Engineer: How does a small binder grip a surface where hydrophobic side chains lie among charged ones and exposed loop backbone? That is the problem posed by this AlpA family phage regulatory protein from Gammaproteobacteria.

The target sequence is: MNDELFEKRAGILKLYGEEERLISETERCRRTGISRTTWWRMQKAGETPPASSVGKGKARWLLSDILLWINTLSKS

The starting minibinder, 87 residues long, is: SLVVLSPRQDRAFRRLVFVYFRAYGRDLAEEARTRRERREARRVARALKDPKSKAGRRAMREFKRMLRRLFDRHGLSLEAAVETVLQ

Structure prediction before any mutation:
């Protein structure tokens, strides 16, 4: 197993002062500033982290996935 | 410090570990460059496709041990993460 890949997730969480968790669609919208419609289109195009469902129900995302994704956008 | 998990919390933790393992597999696939790295990415991908197999269960146990060490090392809260799964 490669610890280095986890290090960037831990690093981004510490940078934001956050604990790891699964976040709701509402929180994903708030953090990304991207509407559900636009996000759905981007997801179909493979441009976002995928939703992670822990079981049945509403879409959820790993907070570290979203935070890393936001920071990769700024690299352009 | 270690936290003793109830049976319900332990199930939630295992589910969260699987979500994390899937994310790890994506990172490996995207960042693999060497033959060794690509081989590890394939091993994790196979485990994700067949998690109930002997190889899949072994890979999951290895990942879970790594994740517990890393949570502890970085001061990440196991309880906070598990609570989001229980909600």
């Amino acid at each position: 197993m490669n610890d280095e890949l986890f290090e960037k997730r831990a690093g981004i969480l510490k940078l934001y002062g956050e604990e790891e968790r699964l976040i709701s669609e509402t929180e994903r919208c708030r953090r990304t500033g991207i509407s559900r419609t636009t996000w759905w289109r981007m997801q179909k195009a493979g441009e976002t982290p995928p939703a992670s469902s822990v079981g049945k129900g509403k879409a959820r995302w790993l907070l570290s996935d979203i935070l890393l994704w936001i920071n990769t956008l700024s690299k352009s | 410090s270690l936290v003793v998990l109830s049976p319900r919390q332990d199930r939630a933790f295992r589910r969260l570990v699987f979500v994390y393992f899937r994310a790890y597999g994506r990172d490996l696939a995207e960042e693999a460059r060497t033959r060794r790295e690509r081989r590890e990415a394939r091993r994790v991908a196979r485990a994700l496709k067949d998690p109930k197999s002997k190889a899949g269960r072994r890979a999951m146990r290895e990942f879970k041990r790594m994740l517990r060490r890393l949570f502890d090392r970085h001061g990440l809260s196991l309880e906070a993460a598990v609570e989001t799964v229980l909600q």

Analyst: It has to cover the greasy patches while giving nearby polar groups suitable partners. None of these binders has been made or assayed, so all structures and outcomes are predictions. Each variant is built on and compared with the best design so far, the reference.

Engineer: Take D27E with L70Y. Binder Asp27, in helix 1, touches target Leu5 and pairs with Arg9. Binder Leu70, in helix 3, rests on target Asp3 and Phe6.

Analyst: This variant is predicted to bind better and becomes the reference. Glu27 keeps the salt bridge and meets target Phe6, though near the like charge of Asp65. Tyr70 covers target Phe6 and Ala10 and hydrogen bonds to the Ala10 backbone. A ring with a polar tip may suit that spot, but neither edit is isolated.

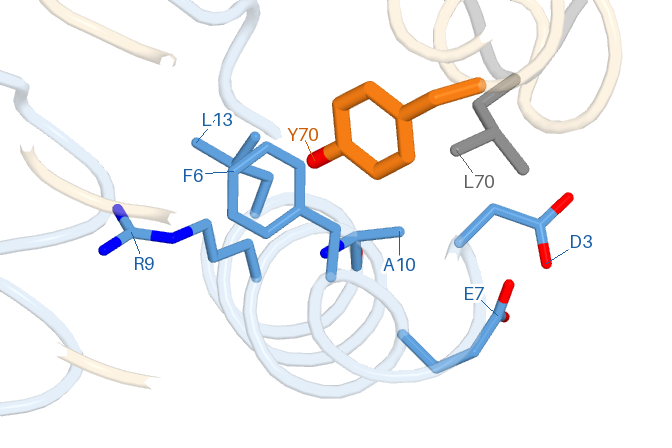
L70Y near target Phe6 and Ala10, with the old side chain gray, the new one orange and target residues blue. In every panel, a dashed line is a polar contact in that particular model; some don't hold up in repeat predictions, and the text doesn't count them.

Engineer: What about Y24F with L76Y? Tyr24, in helix 1, lies against target Met1, Asn2, Leu5 and Phe6 and hydrogen bonds to the Asn2 backbone. Binder loop residue Leu76 touches target Leu13.

Analyst: By the model, it is far less likely to bind. No reliable placement emerges. Losing the Tyr24 hydroxyl, crowding position 76, or both could be responsible.

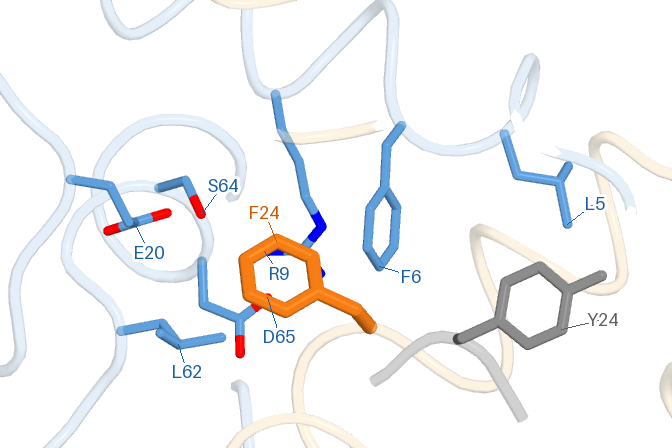
Y24F overlaid on the reference pose, near target Leu5, Phe6 and Arg9.

Engineer: And Y24P with L76Y, starting from those same contacts?

Analyst: Predicted binding is again far worse, with no dependable pose. Proline removes the ring and may distort helix 1, although the shared L76Y could account for both results.

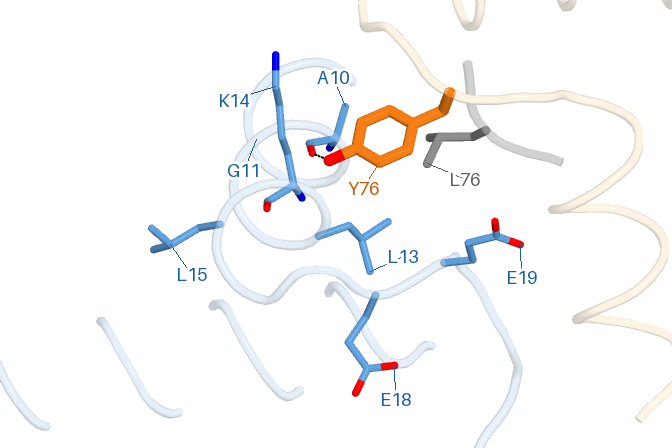
L76Y near target Leu13, Glu18 and Glu19.

Engineer: Consider A23V with S77H. Ala23, in helix 1, grazes target Arg9, and binder loop residue Ser77 makes a backbone hydrogen bond to target Glu19.

Analyst: That pair is predicted to bind far worse. The complex is too uncertain to read contacts from, but either larger side chain might lack room.

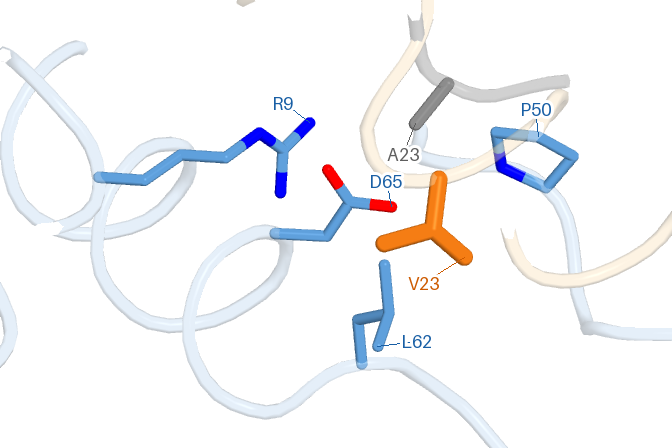
A23V overlaid on the reference pose, among target Arg9, Pro50, Leu62 and Asp65.

Engineer: How do V3E and Q87S fare, near the binder's ends? Val3 has no lasting contact, and Gln87 only brushes target Arg60.

Analyst: The model makes this variant less likely to bind. Ser87 gains a backbone hydrogen bond to target Arg60 and Glu3 stays unengaged, so the contacts don't explain the drop.

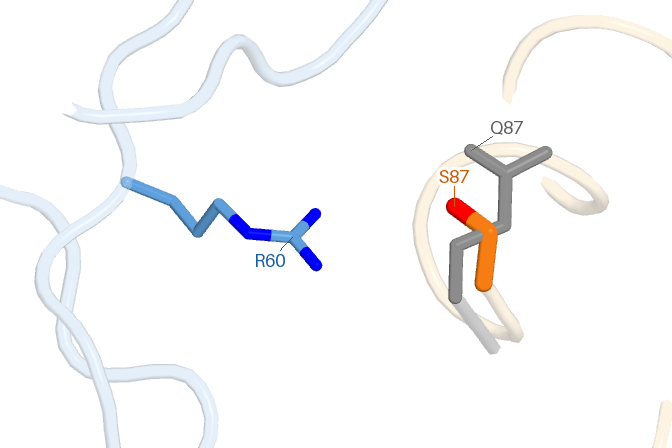
Q87S beside target Arg60.

Engineer: In helix 3, what of A59Q with M66K? Ala59 skims target Met1, while Met66 lies on target Met1, Asp3 and Phe6.

Analyst: It is predicted to bind better, and both edits enter the reference. Gln59 has no steady partner, and Lys66 keeps only target Met1. Binder Glu27 now touches target Leu5, while binder Glu62 leaves Met1 and binder Arg73 loses its salt bridge to target Asp3. Lysine might suit the acidic residues nearby, but the contacts offer no clear explanation.

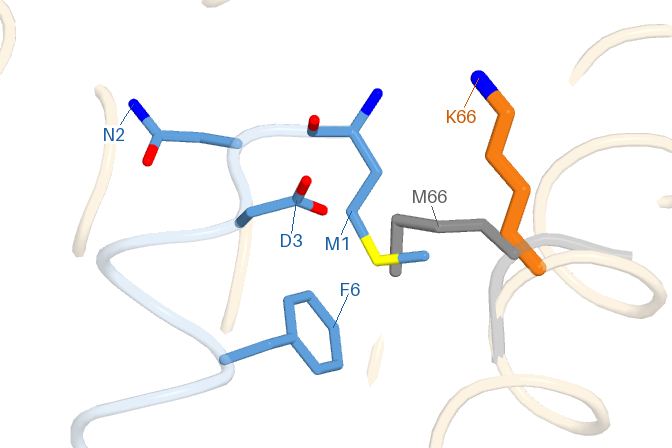
M66K near target Met1, Asp3 and Phe6.

Engineer: Suppose Y24L comes with R26Y. Tyr24 holds the target's N-terminal stretch. Arg26, also in helix 1, touches target Pro50 and pairs with Asp65, close to Arg9.

Analyst: Binding becomes far less likely, by the model, and no trustworthy pose remains. The edits remove a hydrogen-bonding ring and a salt-bridging charge, and either loss could matter.

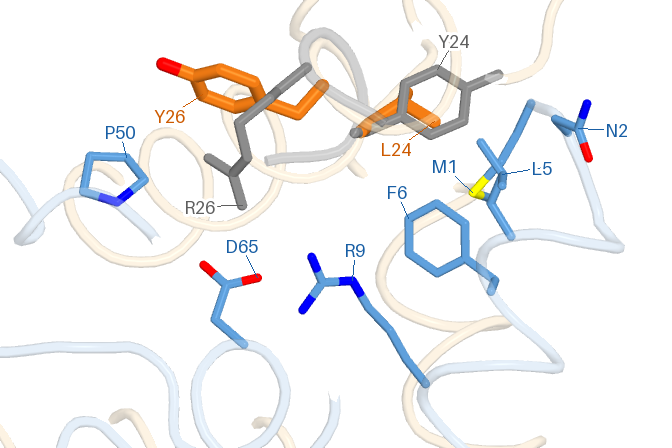
R26Y and Y24L overlaid on the reference pose, near target Asn2, Phe6, Pro50 and Asp65.

Engineer: What about A23D with Y24V? Ala23 lightly meets target Arg9, Leu62 and Asp65, and Tyr24 has the same N-terminal contacts.

Analyst: This too is predicted to bind far worse, without a settled pose. Valine probably cannot reach as tyrosine does, and aspartate may be repelled by target Asp65.

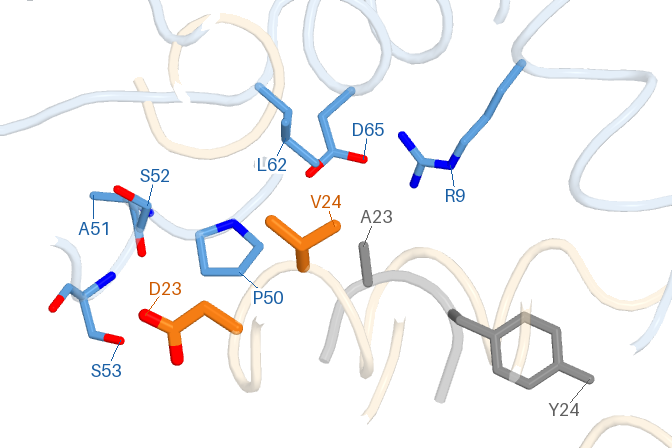
Y24V and A23D overlaid on the reference pose, near target Arg9, Leu62 and Asp65.

Engineer: Take E37S with V85W. Glu37, in helix 2, just reaches target Asn2, and Val85, in helix 4, sits against target Leu22.

Analyst: The prediction is for much worse binding. Ser37 has no stable contact, while Trp85 touches target Leu22 and Ser53. Binder Tyr24 loses its packing against target Asn2, and binder Thr84 its backbone hydrogen bond to target Arg60. The bulky ring may shift the binder, though E37S could contribute.

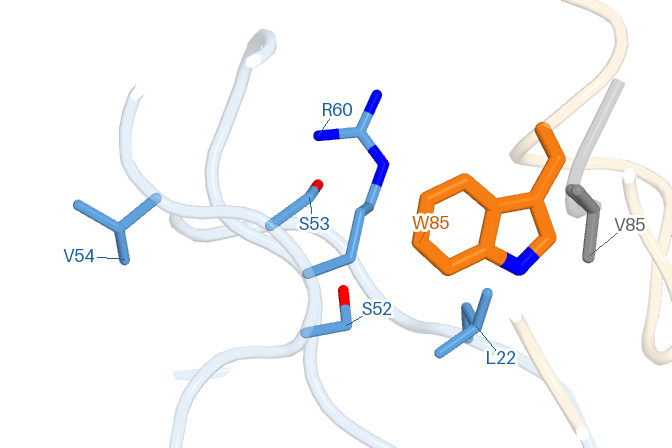
V85W near target Leu22, Ser53 and Arg60.

Engineer: And V19L with T84E? Val19, in helix 1, contacts target Ser52 and Leu62. Thr84, in helix 4, leans on target Arg21 and makes backbone hydrogen bonds with Leu22 and Arg60.

Analyst: The variant is predicted to bind worse. Leu19 adds target Trp61, and binder Arg15 gains hydrogen bonds to target Ser52 and Lys58. Glu84 pairs with target Arg21 but gives up its backbone bonds, while binder Tyr24 loses target Met1, Phe6 and the Asn2 bond. Those losses seem to outweigh the gains.

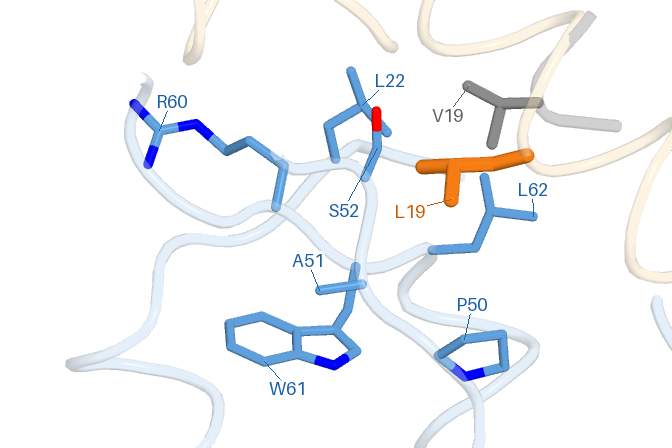
V19L near target Ser52, Trp61 and Leu62.

Engineer: What happens with Y20N and L76V? Tyr20, in helix 1, contacts target Phe6, Glu20 and Leu62, hydrogen bonding to that glutamate. Leu76 touches target Leu13.

Analyst: It is far less likely to bind, by the model, which finds no convincing placement. Both side chains shrink, plausibly leaving hydrophobic surface uncovered.

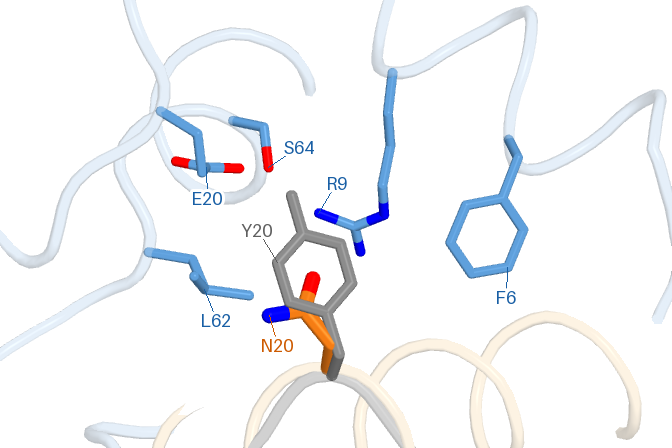
Y20N overlaid on the reference pose, near target Phe6, Glu20 and Leu62.

Engineer: Consider A23E with H74N. Ala23 sits lightly by target Arg9, Leu62 and Asp65. His74, in helix 3, hydrogen bonds to target Glu7 and touches Ala10.

Analyst: Predicted binding is worse. Glu23 pairs with target Arg9 and meets Pro50, but presses against negative Asp65. Asn74 keeps only target Ala10. Repulsion or the missing hydrogen bond could explain it.

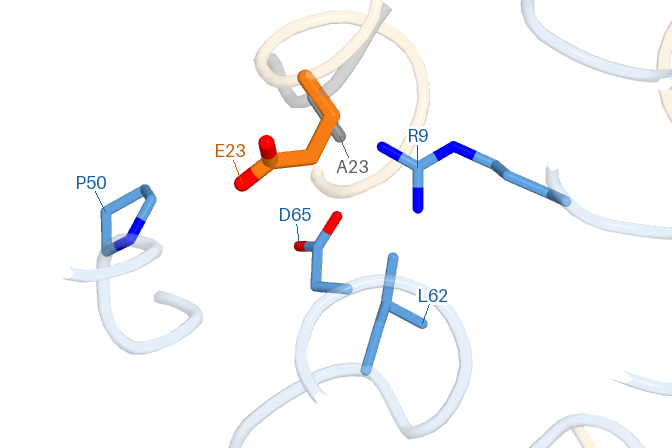
A23E among target Arg9, Pro50, Leu62 and Asp65.

Engineer: How about R22E with E27D, in helix 1? Arg22 hydrogen bonds to target Ser53. Glu27 touches target Leu5 and pairs with Arg9, near Asp65.

Analyst: The variant is predicted to bind about as well, so the reference stays. Glu22 keeps the hydrogen bond, and Asp27 keeps target Leu5 and Arg9 while clearing Asp65. The replacements apparently do the same jobs.

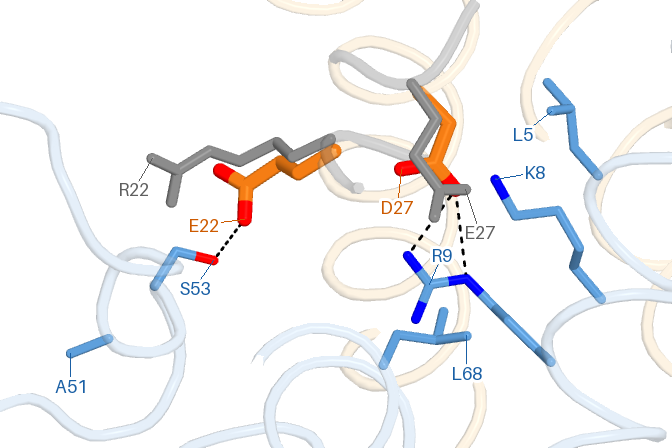
E27D and R22E with target Leu5, Arg9 and Ser53.

Engineer: And R26F with E40D? Arg26 has its contacts with target Pro50 and Asp65, while Glu40, in helix 2, grazes target Met1 and Asn2.

Analyst: By the model, binding is much less likely. Neither new residue holds a contact. Binder Tyr24 loses target Phe6 and the Asn2 hydrogen bond, and binder Leu28 leaves target Leu5. The Arg26 salt bridge may help seat helix 1, though its effect isn't isolated.

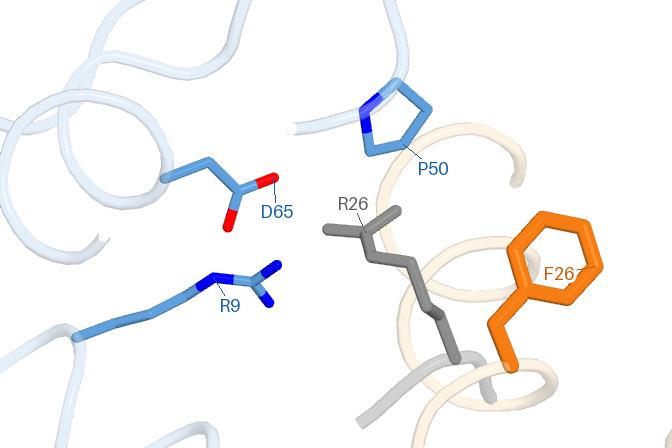
R26F near target Arg9, Pro50 and Asp65.

Engineer: What of R14D with R22E? Arg14, in helix 1, has no regular target partner, and Arg22 bonds to target Ser53.

Analyst: Predicted binding is essentially unchanged, and the reference stands. Asp14 remains unengaged and Glu22 again bonds to target Ser53, suggesting that charge matters little at these positions.

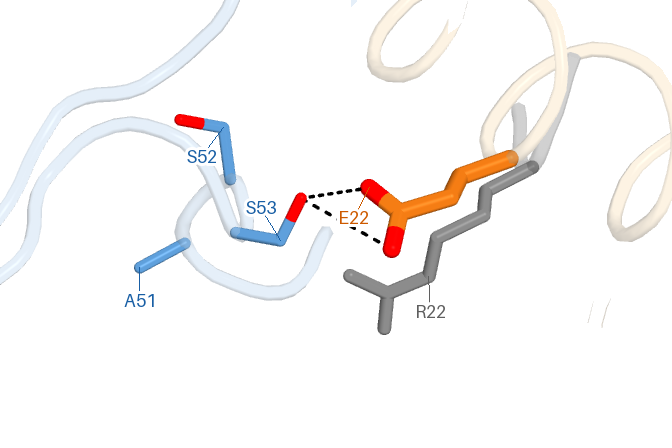
R22E beside target Ala51, Ser52 and Ser53.

Engineer: Take E27D with T84S. Glu27 meets target Leu5 and Arg9, and Thr84 meets target Arg21, Leu22 and Arg60.

Analyst: This pair is predicted to bind better and is carried forward. Asp27 keeps the same contacts, still near target Asp65. Ser84 preserves the backbone hydrogen bonds and rests against target Leu22 as well as Arg21. Since E27D changes little alongside R22E, a closer fit by serine is plausible, though unproven.

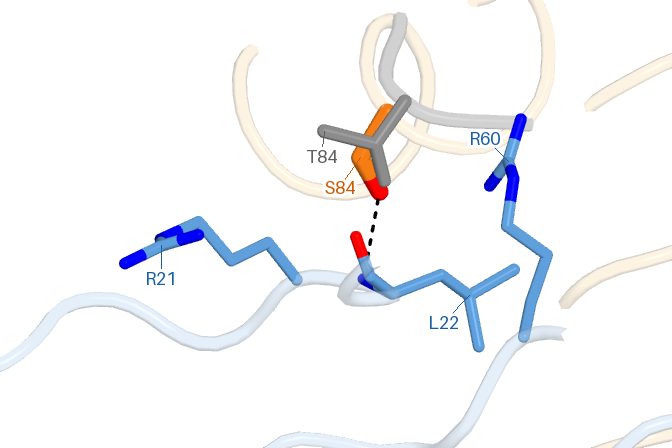
T84S with target Arg21, Leu22 and Arg60.

Engineer: Which design comes out best overall?

Analyst: That one, which is predicted to bind far better than the start, with a confidently modelled interface. It carries A59Q, M66K, L70Y and T84S, with position 27 back to aspartate.

Its sequence is: SLVVLSPRQDRAFRRLVFVYFRAYGRDLAEEARTRRERREARRVARALKDPKSKAGRRQMREFKRKLRRYFDRHGLSLEAAVESVLQ

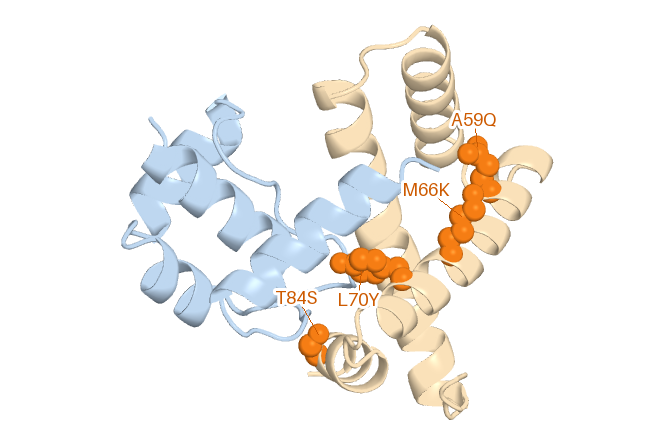
The final complex, with the target pale blue, the binder pale orange and side chains that differ from the start as orange spheres.

Engineer: So what does this target want from a binder?

Analyst: The predictions favor tyrosines at binder positions 20, 24 and 70, surrounding target Phe6 while hydrogen bonding to Glu20 and the backbones of Asn2 and Ala10. They favor complementary polar partners too: binder Arg26 for target Asp65, an acid at 27 for target Arg9, and binder His74 for target Glu7. Modest aliphatic residues suit binder positions 19, 76 and 85, and a small hydroxyl residue suits 84.

Because the edits come in pairs, single-position lessons remain inferences. Still, the predictions argue against replacing binder Tyr20, Tyr24 or Arg26, enlarging Ala23, putting large rings at 76 or 85, or trading existing hydrogen bonds for a new salt bridge.